The target is deoxyribosyltransferase.

Target sequence: MPTKHAIISQPMKGVDPDKVKLQREKAETAVRAAGYEPIDTVYEEDFKYDVNNDVVNPALWHMGLALMRLSKAHMIYMCDGWDTTRGCTLEHQAALAFGVDIMYETN

Starting antibody Fv, numbered sequentially along each chain: VH: EVQLVESGGGVVQPGGSLRLSCAVSGFTDSNYRSHWVRQAPGKGLDWVSLIWYDESDKYYADSVKGRFTISRDSSKNSLYLQMNSLRTEDTALYYCAKTRFLYSRGKSIVRQIWGQGTMVTVSS VL: DIQMTQSPSSLSASVGDRVTITCRASQSISFNLNWYQQKPGKAPKLLIYVLNLLASGVPSRFSGSGSGTDFTLTISSLQPEDFATYYCQQAEGGTFTFGPGTKVDIK

Co-folded model of the target and the binder:
Amino acid sequence: MPTKHAIISQPMKGVDPDKVKLQREKAETAVRAAGYEPIDTVYEEDFKYDVNNDVVNPALWHMGLALMRLSKAHMIYMCDGWDTTRGCTLEHQAALAFGVDIMYETN
Amino acid sequence: EVQLVESGGGVVQPGGSLRLSCAVSGFTDSNYRSHWVRQAPGKGLDWVSLIWYDESDKYYADSVKGRFTISRDSSKNSLYLQMNSLRTEDTALYYCAKTRFLYSRGKSIVRQIWGQGTMVTVSS
Amino acid sequence: DIQMTQSPSSLSASVGDRVTITCRASQSISFNLNWYQQKPGKAPKLLIYVLNLLASGVPSRFSGSGSGTDFTLTISSLQPEDFATYYCQQAEGGTFTFGPGTKVDIK
């Protein structure tokens, strides 16, 4: 059977980095237990002024990367607190609109 | 049937303390994010505090920071609000509320449960 | 904390009327906005979460919309059971803030 992949949607802005890491590890465990392999997302592509000099909105550019990664996933895992951040809520809306399966941490 | 039952309300003088409890009846309290919300008589809703289902983070309204502490005991299916240094403006009916998100048959589902409230009166 | 206002503070309408309630945030928020209904002597009931998703069991005559600072709850055809007070609630950043409420009376 082909490997199924998942994106972990996790609130990060204004959150203690240690709590982000712990939440990520817990989410990865849950995602693998559900039969999916998480896509490594956080450090693959950073905005860099010297190579992205035509970008006027870096936050939107990062959202674009998030959506491209979502296109490779069979499921998105929504961490608790997703409904309090723009990025997670946009990913959630995209998943609903394009038929990506959703799993909630509170599921 | 899942029910939330608040208790621990009462009459107290300014500067006093109370501990509110919220017990789950008819279901195990797992995978719910929990809130305290209050409503003064004849007034609107006023959010007080929240705790994540795994207790990883806690948030408070500015009006109660430093005085109120939310906590949870998952082994007893109970949510608590420790209220210290009470003020007359804290007089209200205090609700607990719990939220859980589910996904089934391609649909996002929210389940939210409220108790009936416990009255806290702070008066001289 | 973000301040929320609502308009109108109260209204009267007939069964079958289209009712519109507005909510305004003191600063731009994403679309992490909820709507609640509360009947006298009862606990509040969630109607809409994350701008426009209906909570379980909520009739399709309820809808939410808006962006930035301005948000709207619409009841497309008011029913006798819809007289209540309606509250918006912003959820951005993990702190929650209710609006002051709008009372809807049936003529």
């Amino acid at each position: 059977m082909p490997t199924k992949h998942a994106i972990i949607s996790q609130p990060m802005k204004g959150v203690d980095p240690d709590k982000v890491k712990l939440q990520r590890e817990k989410a990865e465990t849950a995602v693998r237990a559900a039969g999916y392999e998480p896509i490594d997302t956080v450090y693959e592509e950073d905005f860099k002024y010297d190579v992205n000099n035509d970008v006027v909105n870096p936050a939107l550019w990062h959202m674009g990367l998030a959506l491209m990664r979502l296109s490779k996933a069979h499921m998105i895992y929504m961490c608790d607190g997703w409904d309090t951040t723009r990025g997670c809520t946009l990913e959630h809306q995209a998943a609903l609109a394009f038929g990506v399966d959703i799993m909630y941490e509170t599921n | 049937e899942v029910q939330l039952v608040e208790s621990g309300g009462g009459v107290v003088q300014p500067g006093g303390s109370l501990r509110l409890s919220c017990a789950v009846s008819g279901f195990t309290d797992s995978n719910y994010r929990s809130h305290w919300v209050r409503q003064a008589p004849g007034k609107g809703l006023d959010w007080v505090s929240l705790i994540w289902y795994d207790e990883s983070d806690k948030y408070y309204a500015d009006s109660v920071k430093g005085r109120f502490t939310i906590s949870r005991d998952s082994s007893k299916n109970s949510l608590y609000l420790q209220m210290n240094s009470l003020r007359t403006e804290d007089t209200a009916l205090y609700y607990c509320a719990k939220t859980r998100f589910l996904y089934s048959r391609g649909k996002s589902i929210v389940r939210q449960i409220w108790g009936q409230g416990t009255m806290v009166t702070v008066s001289s | 904390d973000i301040q929320m206002t609502q308009s109108p503070s109260s209204l009267s309408a007939s069964v079958g009327d289209r009712v519109t309630i507005t909510c305004r945030a003191s600063q731009s928020i994403s679309f992490n906005l909820n709507w609640y209904q509360q009947k006298p002597g009862k606990a509040p009931k969630l109607l809409i979460y994350v701008l426009n998703l209906l909570a379980s069991g909520v009739p399709s005559r309820f809808s939410g919309s808006g962006s930035g600072t301005d948000f709207t709850l619409t009841i497309s055809s008011l029913q006798p059971e819809d007289f209540a007070t309606y509250y918006c609630q912003q959820a951005e950043g993990g702190t929650f803030t209710f609006g002051p409420g709008t009372k809807v009376d049936i003529k």

All structures and binding outcomes here come from computer prediction, not from measurement.

## Round 1

Q: Heavy Arg33 forms salt bridges with target Asp80 and Asp83, heavy Asp57 pairs with target Lys19, and heavy Phe101 packs against target Trp82, Asp83 and Tyr104. Can swapping arginine 33 to lysine, aspartate 57 to asparagine and phenylalanine 101 to aspartate be expected to benefit binding?

A: No, the prediction is strongly detrimental, with no reliable pose. An acid beside target Asp83 may be repelled, but the three swaps cannot be judged separately.

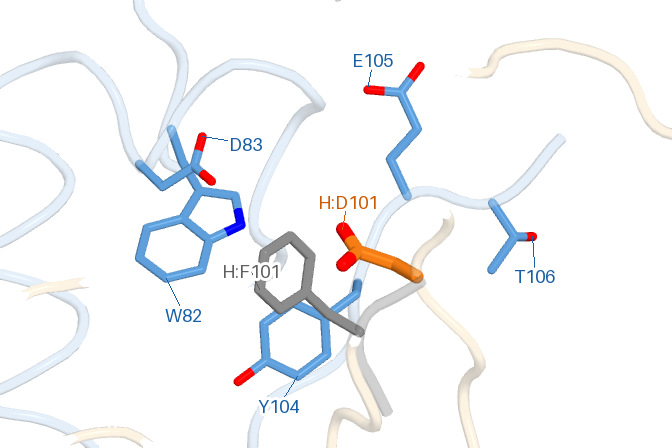
Heavy phenylalanine 101 to aspartate near target Trp82, Asp83 and Tyr104, with the old side chain gray, the new one orange and target residues blue. The close-ups each come from a single predicted structure, whose polar contacts are dashed; the text follows the consensus of the predictions, so the two can differ.

## Round 2

Q: Light Phe31 rests on Thr89 and Leu90 in a target helix. Is phenylalanine 31 to arginine predicted to bind more tightly or more loosely than the parent, the best design so far?

A: Far more loosely, and the antibody cannot be placed with confidence. A charged side chain probably suits this largely nonpolar patch poorly, especially with target Arg86 nearby.

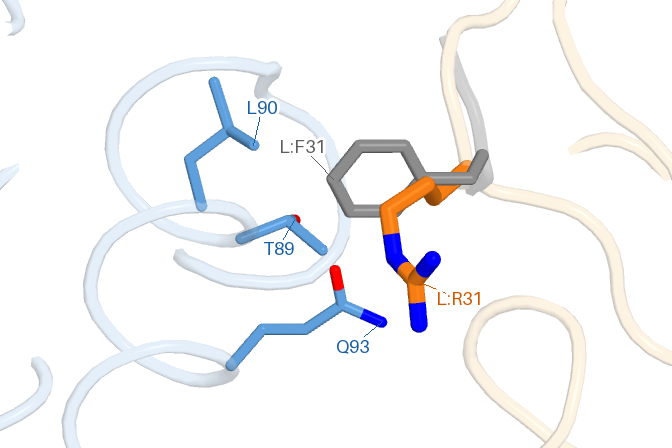
Light phenylalanine 31 to arginine, overlaid on the parent's pose, near target Thr89, Leu90 and Gln93.

## Round 3

Q: I only have budget for variants predicted to improve binding. Does heavy arginine 33 to methionine, at the residue bridging target Asp80 and Asp83, qualify?

A: It doesn't; predicted binding falls sharply, and no dependable pose emerges. Methionine is long but neutral, so it likely leaves both acids without their partner.

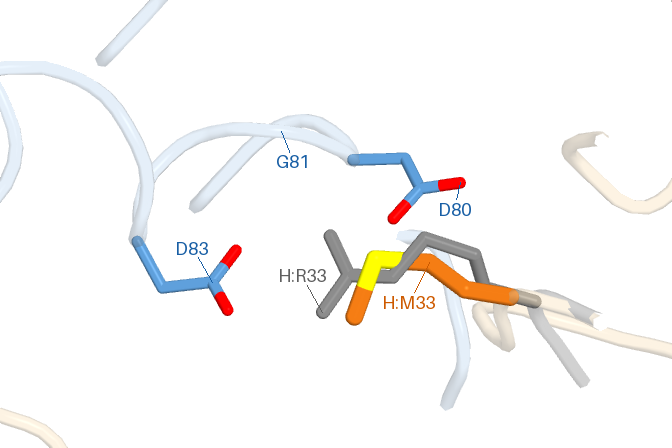
Heavy arginine 33 to methionine, overlaid on the parent's pose, near target Asp80 and Asp83.

## Round 4

Q: Light Ala91 only grazes target Asp83 and Thr84. Can alanine 91 to serine be regarded as beneficial in the model?

A: Yes, it is predicted to help, and this becomes the parent. Ser91 hydrogen-bonds to the backbone of target Asp83, while light Asn32 loses its bond to that backbone. Heavy Tyr53 gains contact with target Thr106, and heavy Phe101 loses a backbone bond there. The small hydroxyl may be a better-placed partner for the target loop.

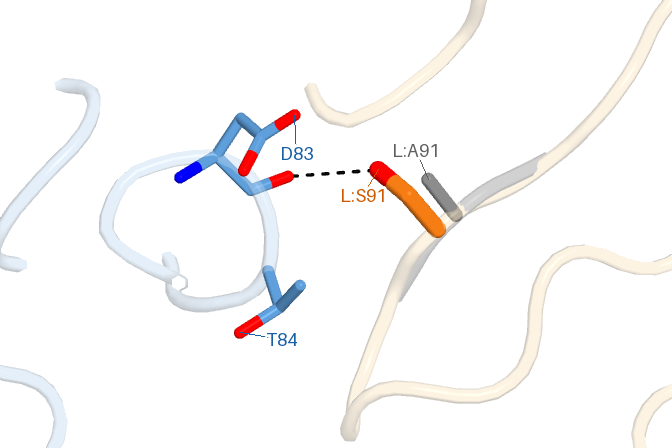
Light alanine 91 to serine beside target Asp83 and Thr84.

## Round 5

Q: Heavy Ser108 touches target Leu96 and hydrogen-bonds to target Tyr104. Would you tell me whether serine 108 to leucine is predicted to tighten or loosen binding?

A: It is predicted to loosen it greatly, leaving the pose uncertain. Leucine cannot make that hydrogen bond and is probably too bulky for the space.

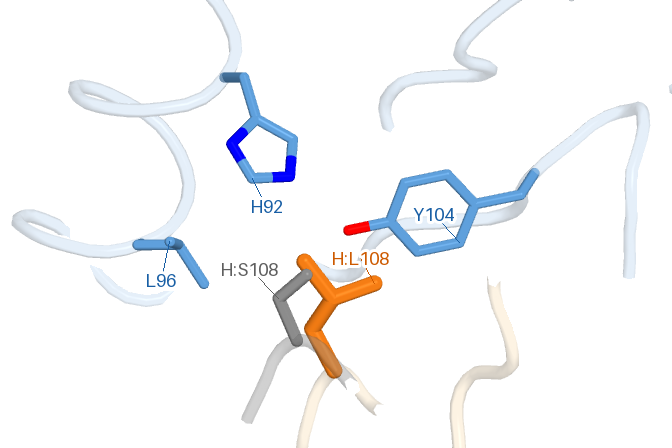
Heavy serine 108 to leucine, overlaid on the parent's pose, near target His92, Leu96 and Tyr104.

## Round 6

Q: Heavy Tyr103 lies against target Asp101, Ile102 and Tyr104, heavy Gly106 skims target Leu96, and light Ser91 bonds to the target's Asp83 backbone. Do heavy tyrosine 103 to tryptophan, heavy glycine 106 to leucine and light serine 91 to leucine together qualify as a predicted improvement?

A: They don't; modelled binding goes down. Heavy Trp103 adds contact with target Leu96, but heavy Leu106 hardly reaches the target. Light Leu91 leans on target Thr84 without serine's hydrogen bond, and heavy Asn31 loses its bond to target Asn107. The lost bonds may outweigh the added packing.

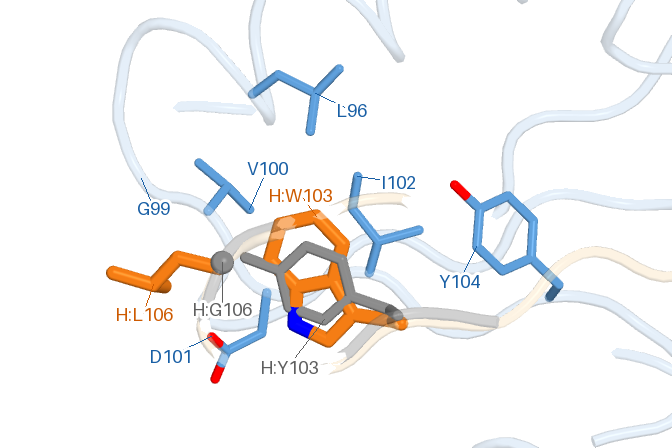
Heavy tyrosine 103 to tryptophan and glycine 106 to leucine near target Leu96, Asp101, Ile102 and Tyr104.

## Round 7

Q: Can heavy tyrosine 103 to asparagine, replacing the ring against target Asp101, Ile102 and Tyr104, be expected to benefit binding?

A: No, it is predicted to be inconsequential, and the parent stays. Asn103 keeps contact with target Tyr104, hydrogen-bonds to the backbone of target Ile102, and bonds through its own backbone to target Asn107. Polar contacts along this strand seem to compensate for the ring.

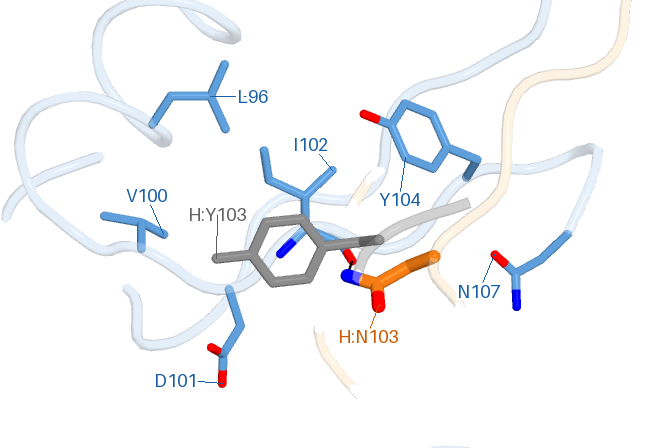
Heavy tyrosine 103 to asparagine near target Ile102, Tyr104 and Asn107.

## Round 8

Q: Heavy Arg100 brushes target Thr106 and Asn107, heavy Phe101 packs against target Trp82 and Tyr104, and heavy Tyr103 covers the neighboring strand. With arginine 100 to lysine, phenylalanine 101 to arginine and tyrosine 103 to phenylalanine, is predicted binding tighter or looser?

A: Much looser, with no trustworthy placement. Replacing the ring at 101 with a charge is a plausible cause, since the other swaps are conservative, but it is not tested alone.

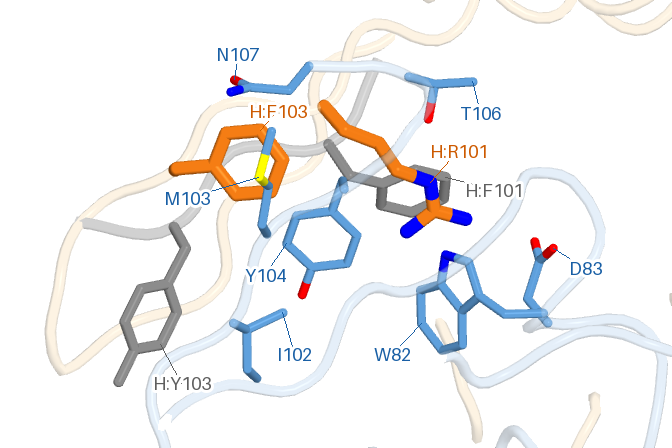
Heavy tyrosine 103 to phenylalanine and phenylalanine 101 to arginine, overlaid on the parent's pose, near target Trp82, Ile102 and Tyr104.

## Round 9

Q: Heavy Tyr53 hydrogen-bonds to target Glu105, touches target Thr106, and bonds through its backbone to target Asp80. If only predicted gains earn a place in my budget, does tyrosine 53 to phenylalanine qualify?

A: It doesn't; predicted binding is flat. Phe53 packs against target Asp80, Glu105, Thr106 and Asn107 and makes a backbone bond to Asn107, while heavy Asn31 loses its bond there. The hydroxyl appears dispensable.

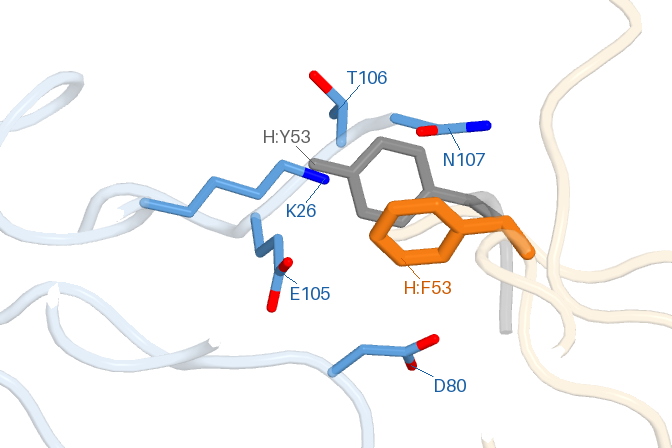
Heavy tyrosine 53 to phenylalanine near target Asp80, Glu105, Thr106 and Asn107.

## Round 10

Q: Heavy Arg33 still pairs with target Asp80 and Asp83. Can arginine 33 to proline be regarded as beneficial in the model?

A: No, it is predicted to be highly detrimental, and the model settles on no clear pose. As with methionine, losing the charge is the likely cause, and proline may also distort the loop.

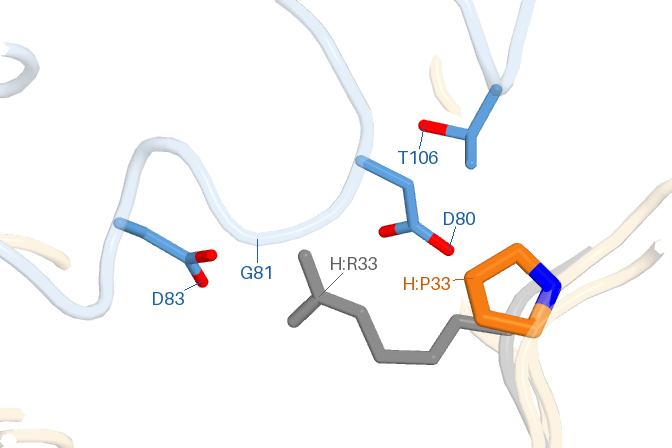
Heavy arginine 33 to proline, overlaid on the parent's pose, near target Asp80 and Asp83.

## Round 11

Q: Heavy Glu55 has no consistent contact with the target. Is glutamate 55 to isoleucine predicted to bind more tightly or more loosely than the parent?

A: More tightly in the model, so it is carried forward. Ile55 packs against Lys19, Leu22 and Gln23 on a target helix, and heavy Trp52 gains contact with target Val15. Isoleucine probably suits the leucine and the nonpolar stems of its polar neighbors.

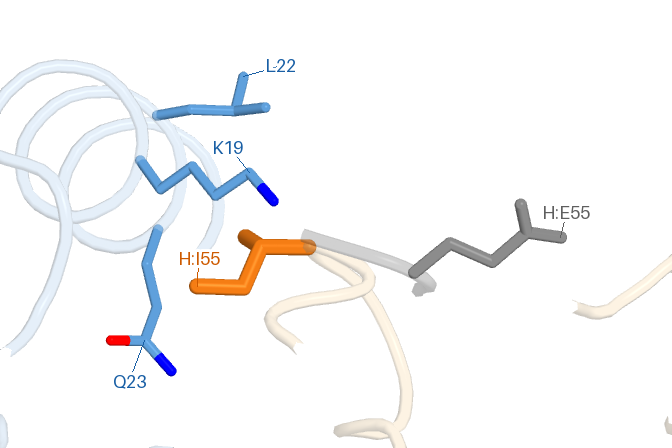
Heavy glutamate 55 to isoleucine, with the old binder overlaid on the new pose, near target Lys19, Leu22 and Gln23.

## Round 12

Q: Heavy Tyr103 contacts target Asp101, Ile102 and Tyr104, light Ser30 touches target Arg86, and light Phe31 covers target Thr89 and Leu90. Do heavy tyrosine 103 to isoleucine, light serine 30 to glutamine and light phenylalanine 31 to leucine qualify as a predicted gain?

A: They don't; computed binding drops. Both light positions keep their partners, while heavy Ile103 lets go of target Asp101 and gains a backbone bond to target Asn107. Heavy Ile55 loses target Leu22, and heavy Ser108 trades packing on target Leu96 for Tyr104. These shifts single out no culprit.

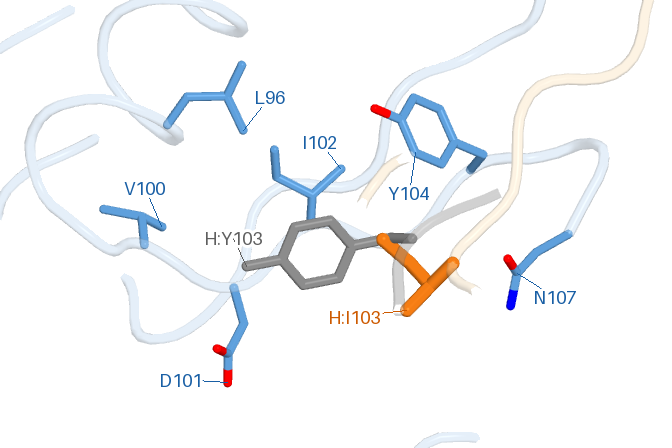
Heavy tyrosine 103 to isoleucine near target Asp101, Ile102, Tyr104 and Asn107.

## Round 13

Q: Light Gly93 shares a backbone hydrogen bond with target Thr84. Can glycine 93 to aspartate be expected to benefit binding?

A: No, it is predicted to be detrimental. Asp93 keeps that bond and adds a salt bridge to target Lys13, but heavy Arg33 loses packing against target Asp80, and heavy Ile55 against target Leu22. The new charge pair may pull the antibody slightly out of position.

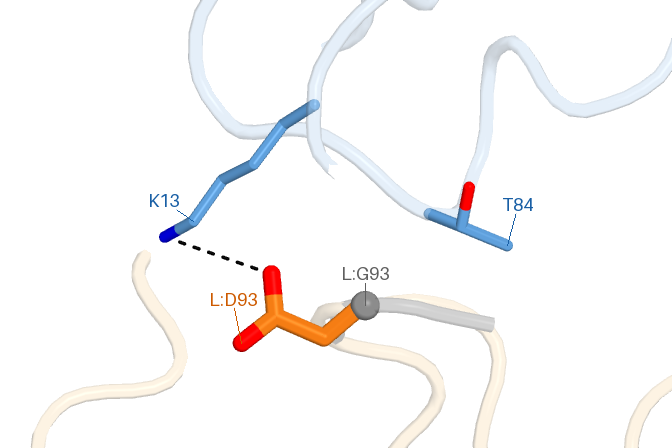
Light glycine 93 to aspartate near target Lys13 and Thr84.

## Round 14

Q: Heavy Tyr53 contacts target Asp80 and Glu105, heavy Asp57 pairs with target Lys19, and light Ser30 touches target Arg86. With heavy tyrosine 53 to tryptophan, heavy aspartate 57 to tyrosine and light serine 30 to alanine, is predicted binding tighter or looser?

A: Tighter in the model, and all three swaps enter the parent. Heavy Trp53 and light Ala30 keep the old contacts. Heavy Tyr57 gives up the salt bridge but spreads over target Val15, Asp16 and Lys19, hydrogen-bonding to the Asp16 backbone. Heavy Asn31 gains bonds to the target backbone at Glu105 and Asn107, and heavy Trp52 reaches target Gln23. Broader coverage may explain the gain, though no swap can take sole credit.

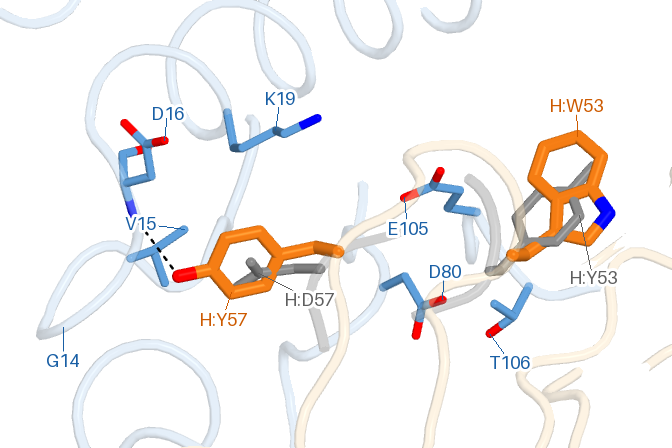
Heavy aspartate 57 to tyrosine and tyrosine 53 to tryptophan near target Val15, Asp16, Lys19, Asp80 and Glu105.

## Round 15

Q: Heavy Arg33 bridges target Asp80 and Asp83, heavy Tyr59 grazes target Val15, and heavy Phe101 packs against target Trp82 and Tyr104. Do arginine 33 to leucine, tyrosine 59 to asparagine and phenylalanine 101 to glutamine qualify for a budget reserved for predicted gains?

A: They don't; predicted binding plunges, and no convincing pose remains. Given rounds 3 and 10, losing the arginine could be enough, so this says little about the other swaps.

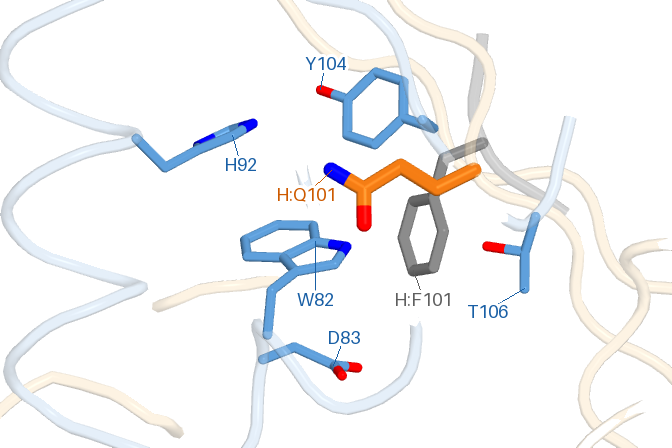
Heavy phenylalanine 101 to glutamine, overlaid on the parent's pose, near target Trp82, Asp83 and Tyr104.

## Round 16

Q: Heavy Asn31 bonds to the target backbone at Glu105 and Asn107, heavy Arg100 touches target Asn107, and light Asn32 hydrogen-bonds to target Thr89. Can heavy asparagine 31 to glycine, heavy arginine 100 to leucine and light asparagine 32 to phenylalanine be regarded as beneficial in the model?

A: No, together they are predicted to be detrimental. Heavy Leu100 packs against target Thr106 and Asn107, and light Phe32 covers target Asp83 through Arg86 and Thr89. However, both asparagines' hydrogen bonds disappear, as does heavy Asp54's salt bridge to target Lys26. Again, extra packing seems not to repay lost polar contacts.

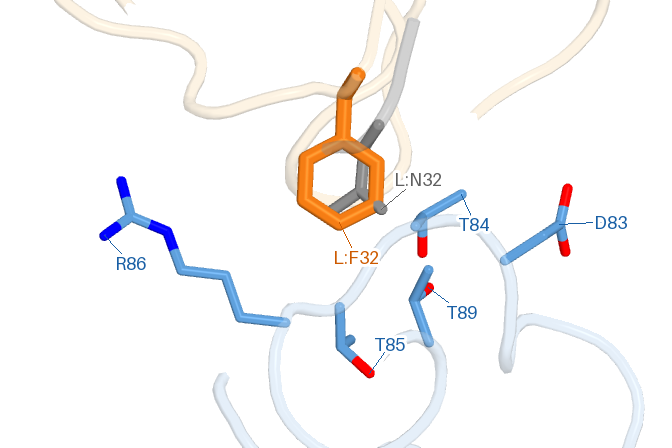
Light asparagine 32 to phenylalanine near target Asp83, Thr84, Arg86 and Thr89.

## The resulting design

The best design is that of round 14, with a confidently modelled interface and far better predicted binding than the start. It carries heavy tyrosine 53 to tryptophan, glutamate 55 to isoleucine and aspartate 57 to tyrosine, plus light serine 30 to alanine and alanine 91 to serine.

Final sequence: VH: EVQLVESGGGVVQPGGSLRLSCAVSGFTDSNYRSHWVRQAPGKGLDWVSLIWWDISYKYYADSVKGRFTISRDSSKNSLYLQMNSLRTEDTALYYCAKTRFLYSRGKSIVRQIWGQGTMVTVSS VL: DIQMTQSPSSLSASVGDRVTITCRASQSIAFNLNWYQQKPGKAPKLLIYVLNLLASGVPSRFSGSGSGTDFTLTISSLQPEDFATYYCQQSEGGTFTFGPGTKVDIK

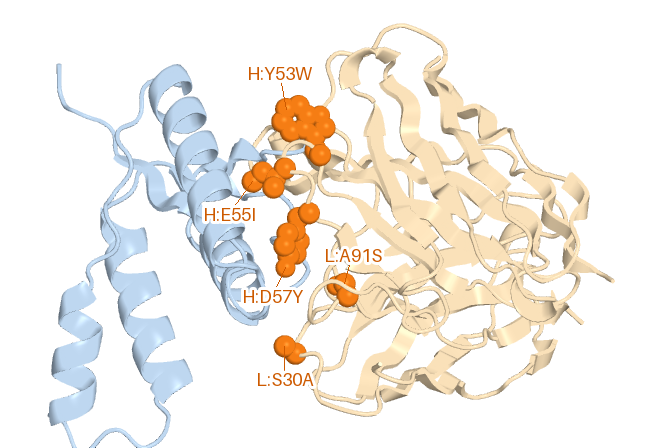
The whole final complex, with the target pale blue, the binder pale orange and side chains that differ from the start as orange spheres.

## What this target wants

Around the target loop from Asp80 to Thr84, the predictions favor arginine at heavy 33, serine at light 91 and glycine at light 93. They favor nonpolar packing from light Phe31 against target Thr89 and Leu90, and from heavy Ile55 against the helix around target Leu22. A small hydrogen-bonding side chain suits heavy 108, beside target Tyr104.

Heavy Phe101, heavy Tyr57 and the asparagines at heavy 31 and light 32 also look useful, though they are only changed alongside other swaps. Heavy 53 accepts different aromatic rings, and heavy 103 tolerates asparagine.

The predictions argue against removing the charge at heavy 33, placing arginine at light 31, or putting leucine at heavy 108. They also caution against trading hydrogen bonds for bulk, or assuming that a new salt bridge improves the whole interface.